Mutations in a minibinder against FlgN

The binding site on flagellar protein FlgN from Poribacteria bacterium is a largely helical surface where hydrophobic side chains lie among amides and charged groups. A binder must cover the nonpolar parts without stranding polar groups that would otherwise bond to water. All structures and binding effects described here come from computation, and none is measured.

Target sequence: MVNIVLEQMQNQLDVAKELLQLAATQQKFLVQEEFDEFLILSKKKNILLTEYRKIESSALLNQIVEDEYDSYSGKKQQEIETLLGNLAEIIDEVVQTDKSNQDYIKETLNHPVLSASEASAADIKATYDVSNHQKSVLGRQYVDRKN

Starting binder sequence: MKKKKDKKRKRLKRLLLIYLWNGLQKFRSESAAEKFQKLYEENKEKADKIIDKLFDIYEKAIEEGKEVDFDKLFDILEKLTDEALKKIEEKKKA

Co-folded model of the target and the binder:
């Protein structure tokens, strides 16, 4: 049971790492003004977000962890906590990169004569203050911003 | 001079498209984002006309020194997307 949990958490982390790579590549395309390529990556990220949410929302996996965590060895508990920490860090980087890209575009649109290279630090803090991101960070964060 | 202004307008229109495309997913709903993506892929001409209309609204606000109301742009995008998809579906039934 615990090995299935660790495997699925590793799969989720791998998806999050790919999302981060795509967000960083989107930033490069934005600077290079490769807008069609930017949109292609937006579509790919949406597919990966669906995969991420599928793993995150697995009722069977969540129930196994909830019921059995206290019975896992201290070593396995530490492996789970390490994976959760790594996942939270990667997801925070994805969110910050996506926000930076979106803020750059908005700033450019609001000031078409001036450079729009600066993103608001306050917007980053407001996004980060959603404290339950570690359970469903990327998907929940997009939902919470929808108004 | 006109050529340089047209290039800047094309750039800004593409940036508006990207902002609205990602923004539907980020700020509105997954359903709204899926609908516009479907329209863009199935009838790019209609999708482009919607973006042209939104850009005219955006450009007028900039020219008048007004703050751009992106929430209004999202509302109009969602409404026009729904209308365009409904017309496409009605033609398929006829």
């Amino acid at each position: 049971m615990v090995n299935i949990v660790l495997e699925q958490m590793q799969n989720q982390l791998d998806v999050a790492k790919e999302l981060l790579q795509l967000a960083a590549t989107q930033q490069k395309f934005l600077v290079q003004e490769e807008f069609d390529e930017f949109l292609i990556l937006s579509k790919k990220k949406n597919i990966l977000l669906t995969e991420y949410r599928k793993i995150e929302s697995s009722a069977l996996l969540n129930q196994i962890v909830e019921d059995e965590y206290d019975s896992y060895s201290g070593k396995k508990q530490q492996e789970i906590e390490t994976l959760l920490g790594n996942l939270a860090e990667i997801i925070d980087e994805v969110v910050q990169t996506d926000k930076s890209n979106q803020d750059y575009i908005k700033e450019t649109l609001n000031h078409p004569v001036l450079s729009a290279s600066e993103a608001s630090a306050a917007d980053i803090k407001a996004t980060y203050d959603v404290s339950n991101h570690q359970k469903s960070v990327l998907g929940r964060q997009y939902v919470d911003r929808k108004n | 001079m006109k050529k340089k202004k047209d290039k800047k307008r094309k750039r800004l229109k593409r940036l508006l498209l990207i902002y609205l495309w990602n923004g539907l997913q980020k700020f509105r709903s997954e359903s709204a984002a899926e609908k516009f993506q479907k329209l863009y892929e199935e009838n790019k001409e209609k999708a482009d006309k919607i973006i042209d209309k939104l850009f005219d609204i955006y450009e007028k606000a900039i020219e008048e020194g007004k703050e751009v109301d992106f929430d209004k742009l999202f509302d109009i995008l969602e409404k026009l997307t729904d209308e365009a998809l409904k017309k496409i579906e009605e033609k398929k039934k006829a």

In the 94-residue starting design, helix 1 lies against target F35, F38, L39, I105 and L109, and helix 2 reaches target K43 and R53. Mutations always refer to the binder, and each mutant is made from, and compared with, the best design so far.

(1) N22L is predicted to impair binding. In helix 1, N22 hydrogen-bonds to target S42, whereas leucine can only pack, here against target F38. Binder Y19 also loses its backbone hydrogen bond to target Q102. The added nonpolar contact apparently does not repay these losses.

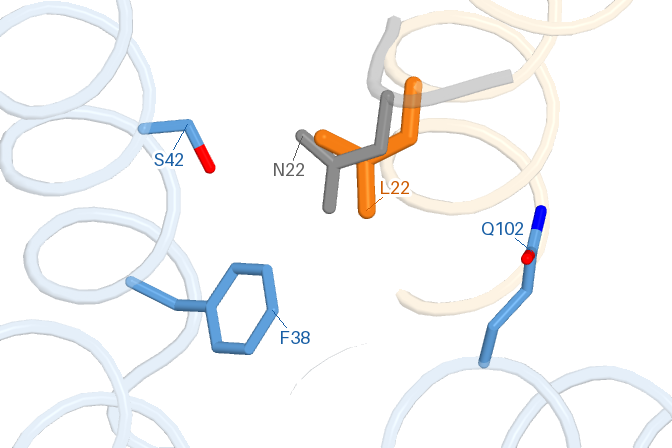
N22L near target F38, S42 and Q102, with the old side chain in gray, the new one in orange and target residues in blue. Dashes in these pictures mark polar contacts in a single prediction; some don't hold up in repeat predictions, and the text doesn't count them.

(2) L12M+F27M is predicted to be deleterious. Both lie in helix 1. M12 rests against target T108, L109 and P112, which leucine only grazes, and M27 keeps the phenylalanine's contact with target Q102. The contacts do not explain the decline.

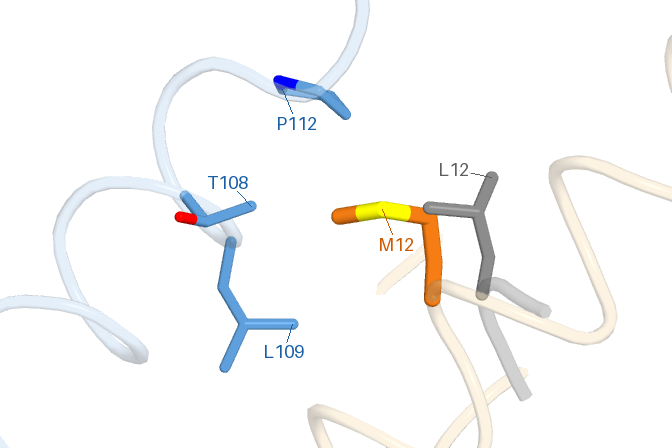
L12M beside target T108, L109 and P112.

(3) With S29D, predicted binding is weaker. Neither side chain at this loop position has a steady target contact. Elsewhere, binder L17 and W21 lose packing on target L39 and K43, and binder K26 approaches the like-charged target K45, although N22 and F27 gain contacts. The effect is probably indirect.

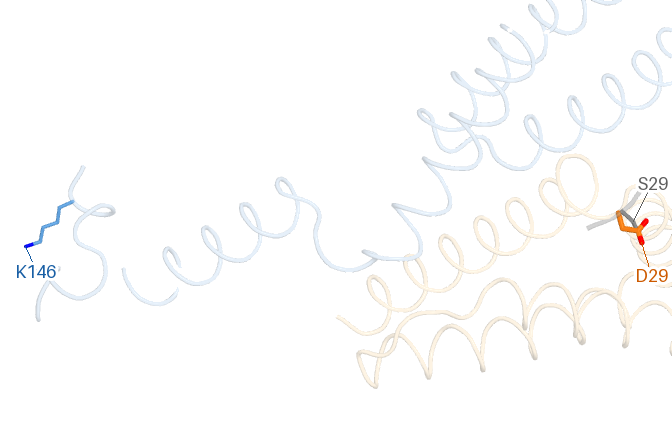
S29D with target K146.

(4) R28K is predicted to be neutral. This helix 1 position stays positively charged and has no stable contact with the target in either form. Binder F27 loses its packing on target Q102 at no apparent cost. The starting design is retained.

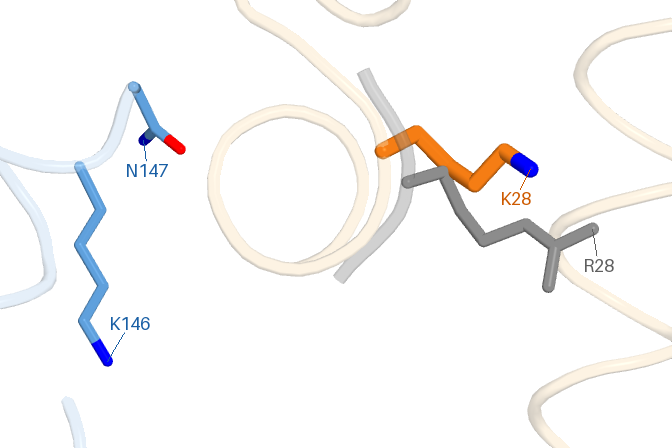
R28K with target K146 and N147.

(5) For Y19H+K26D, both in helix 1, the predicted effect is negative. Y19 packs on target Q102, I105, K106 and L109, while the smaller histidine keeps only I105 and L109 and lacks the backbone hydrogen bond to Q102. D26 replaces a weakly engaged lysine, hydrogen-bonds to target Q102 and forms a salt bridge with target R145. Losing the tyrosine may outweigh these gains, but neither mutation is tested alone.

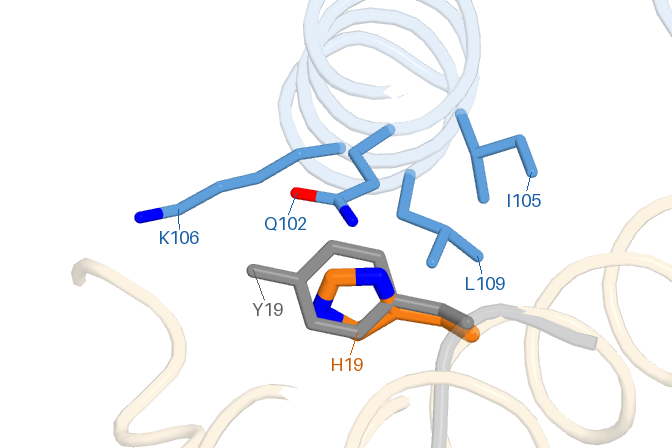
Y19H against target Q102, I105, K106 and L109.

(6) I18M is predicted to improve binding. Both residues pack from helix 1 onto target F35, F38, L39 and I105, but unbranched, flexible methionine may fit this hydrophobic cluster better. Binder N22 gains hydrogen bonds to target Q26 and K45 and packing on F38, while binder E30 loses its salt bridge with target R53. This mutant becomes the best design so far.

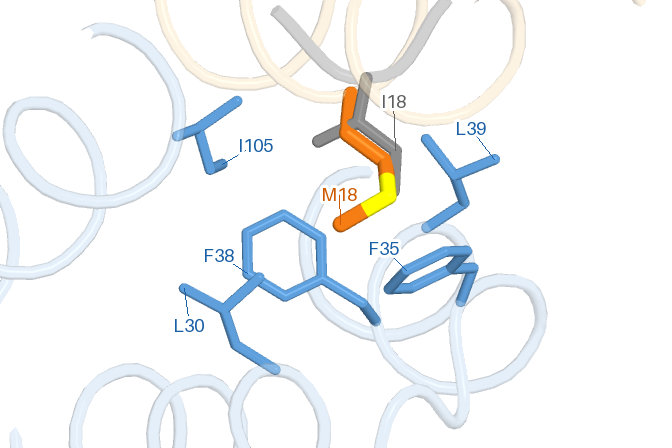
I18M among target L30, F35, F38, L39 and I105.

(7) Q25W+F27K is predicted to be harmful. In helix 1, Q25 packs on target N46 and L49, but the tryptophan meets only L49. K27 gives up the phenylalanine's contact with target Q102 and sits near target K106, where repulsion is plausible. Binder N22 also loses hydrogen bonds, though helix 2 gains some.

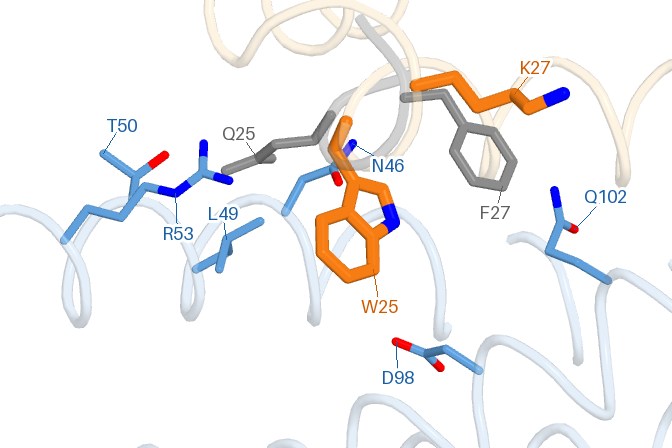
Q25W+F27K with target N46, L49, T50, R53, D98 and Q102.

(8) Predicted binding is weaker with W21M+Q25R. W21, in helix 1, covers target L39 and K43, whereas methionine only brushes L39. R25 hydrogen-bonds to target N46 but leaves L49 and brings a positive charge close to target R53. Reduced packing, repulsion or both could be responsible.

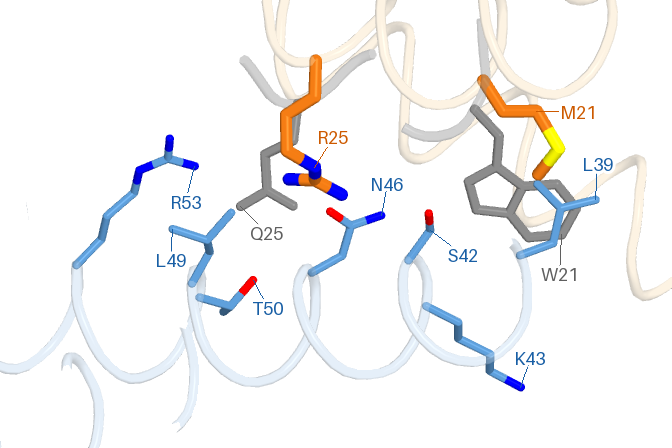
W21M+Q25R with target L39, K43, N46, L49 and R53.

(9) Q37I+I76L is predicted to be harmless. Position 37, in helix 2, shifts its packing from target K43 to N46, and position 76, in helix 4, makes no steady target contact. Binder N22 loses its hydrogen bonds to target Q26 and K45, so their loss alone need not be costly. Neither mutation is kept.

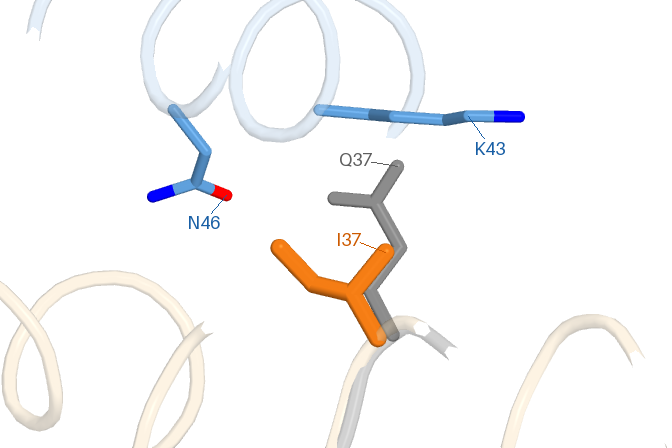
Q37I near target K43 and N46.

(10) E41K is predicted to be deleterious. The helix 2 glutamate forms a salt bridge with target K43 in the starting design, although it touches K43 only lightly in the best design so far. Lysine makes no lasting contact. The reversal probably removes a longer-range attraction to this basic part of the target.

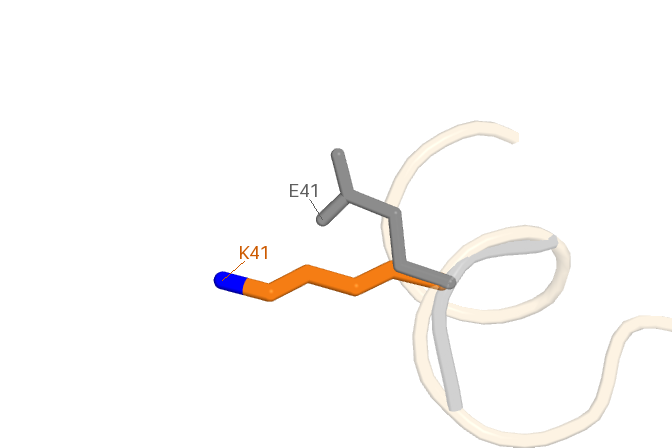
E41K, with the old binder laid onto the new pose and no target residue close enough to draw.

(11) L12E+E41Q is predicted to impair binding. E12 still packs on target P112 but places a charge against a nonpolar ring. Q41 is uncharged and loses the glutamate's light contact with target K43. This fits a preference for an acid at position 41, though L12E may also contribute.

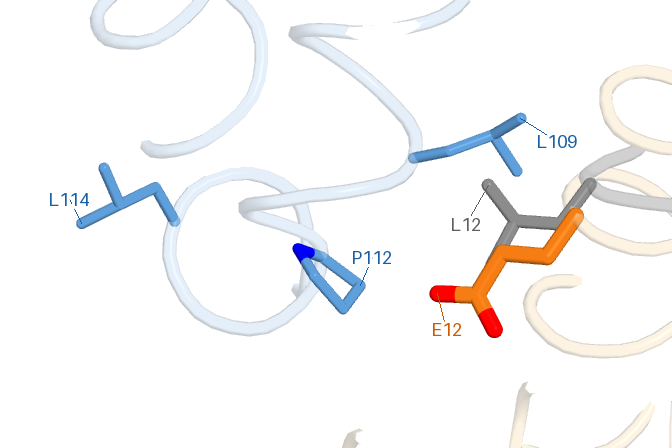
L12E near target L109, P112 and L114.

(12) With R11G+E30D, predicted binding is much weaker. Glycine removes the salt bridge from R11 to target E33 and may also destabilize helix 1. In helix 2, the shorter D30 exchanges packing and a hydrogen bond with target T50 for a salt bridge with target R53. This mutant alone cannot apportion the loss.

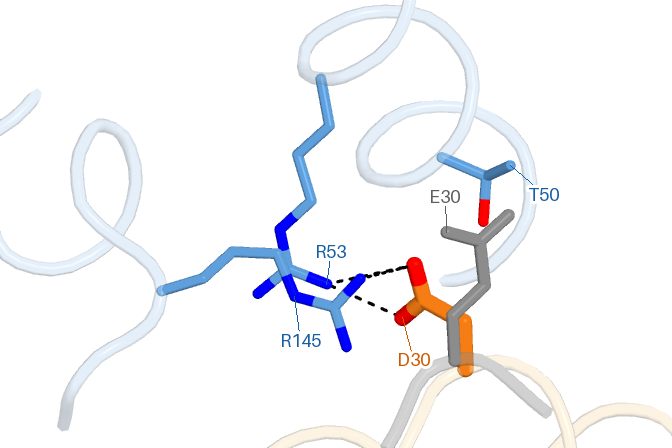
E30D with target T50, R53 and R145.

(13) Q25W+E34M is predicted to be beneficial. W25 keeps the glutamine's packing on target N46 and L49, extends to R53 and hydrogen-bonds to T50. In helix 2, M34 packs on target N46, whereas glutamate only skims T50. Binder E30 regains its salt bridge with target R53. The tryptophan engages more of the target than in mutant 7, so its value may depend on its neighbors, but neither mutation is isolated. Both join I18M in the best design so far.

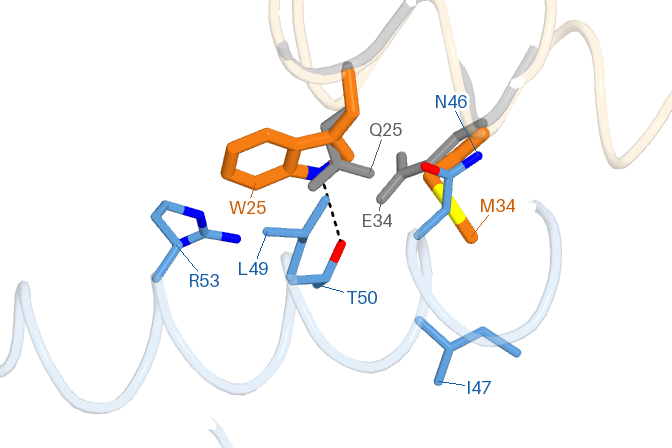
Q25W+E34M against target N46, I47, L49, T50 and R53.

(14) N22Q+K26M leaves predicted binding about the same. Q22 remains an amide and keeps hydrogen bonds to target Q26 and S42, but not K45 or Q102. M26 packs on target D98 and Q102, more contact than lysine makes, while binder W25 loses its hold on target N46 and T50. Gains and losses may cancel, and the pair is not adopted.

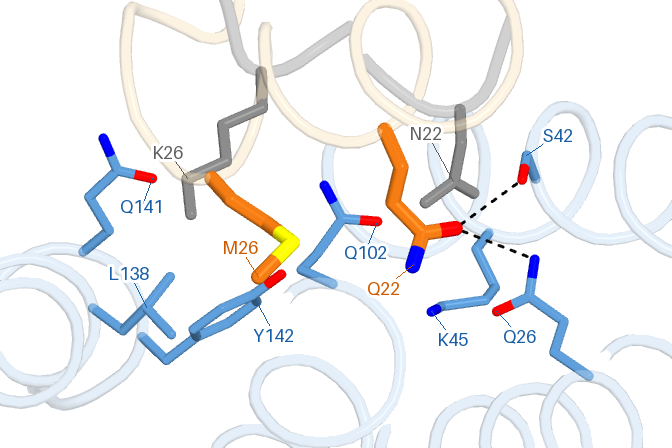
N22Q+K26M with target Q26, S42, K45 and Q102.

(15) K8N is predicted to be neutral. Early in helix 1, lysine makes only glancing contact with target P112 and V113, and asparagine hydrogen-bonds to the P112 backbone. Such a peripheral bond may merely replace one to water. K8 is retained.

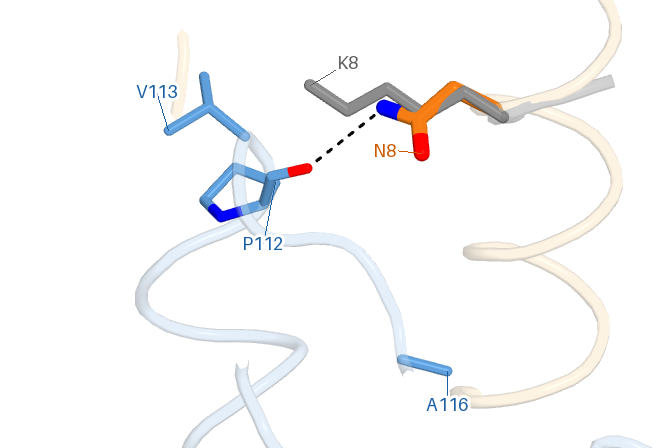
K8N beside target P112, V113 and A116.

(16) E30D alone is predicted to be harmless. Aspartate loses the contacts with target T50 but preserves the salt bridge with target R53. This points to R11G as the main cause of the large loss in mutant 12, although the backgrounds differ. E30 is retained.

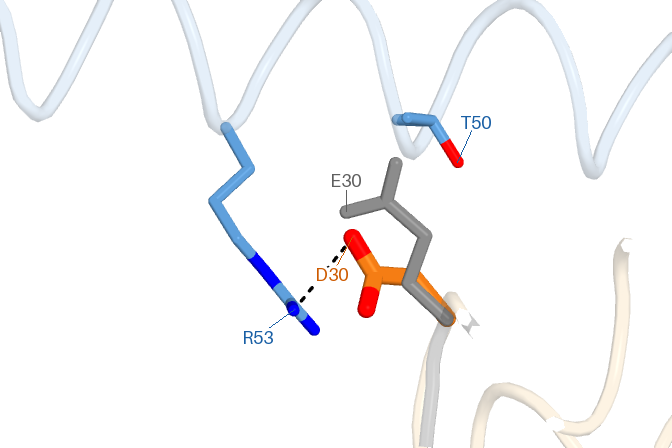
E30D beside target T50 and R53.

(17) The predicted effect of A33N is negative. In helix 2, alanine lies at the fringe of target N46, and asparagine hydrogen-bonds to it. However, binder W21 loses packing on target S42, and binder N22 loses contacts with target Q26 and F38. The larger side chain may disturb the fit, and asparagine also favors helices less than alanine does.

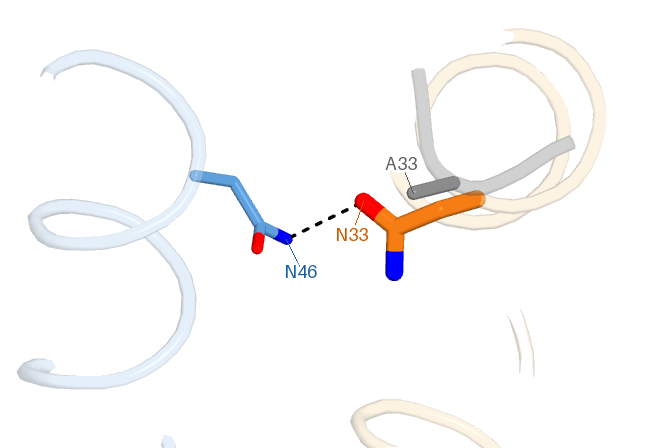
A33N beside target N46.

The best design overall is mutant 13, which carries I18M+Q25W+E34M. Its predicted binding is much stronger than that of the starting design, and its interface is modelled with confidence.

Final binder sequence: MKKKKDKKRKRLKRLLLMYLWNGLWKFRSESAAMKFQKLYEENKEKADKIIDKLFDIYEKAIEEGKEVDFDKLFDILEKLTDEALKKIEEKKKA

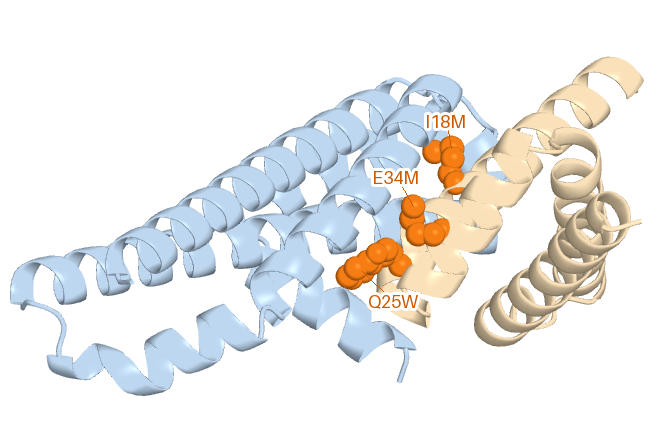
The final complex, with the target in pale blue, the binder in pale orange and side chains that differ from the start as orange spheres.

The predictions favor a binder whose helix 1 covers the target's F35, F38, L39, I105 and L109 with the nonpolar L15, L16, L17 and M18 and the aromatic Y19 and W21. Binder Y58 and F70 add packing on target L109. Methionine is preferred to isoleucine at binder position 18, and position 22 appears to need an amide that can bond to target S42. Binder W25 and M34, supported only as a pair, extend the interface over target N46, L49, T50 and R53. Around this packing, the predictions favor complementary charges: binder R11 opposite target E33, an acid of either length at binder position 30 opposite target R53, and binder E41 near target K43.

They disfavor leucine at binder position 22, aspartate at 29, asparagine at 33 and lysine at 41. On the weaker evidence of paired mutations, they also argue against glycine at 11, smaller side chains at 19 and 21, and positive charges at 25 and 27, near target R53 and K106. A new hydrogen bond at the edge of the site does not in itself improve predicted binding.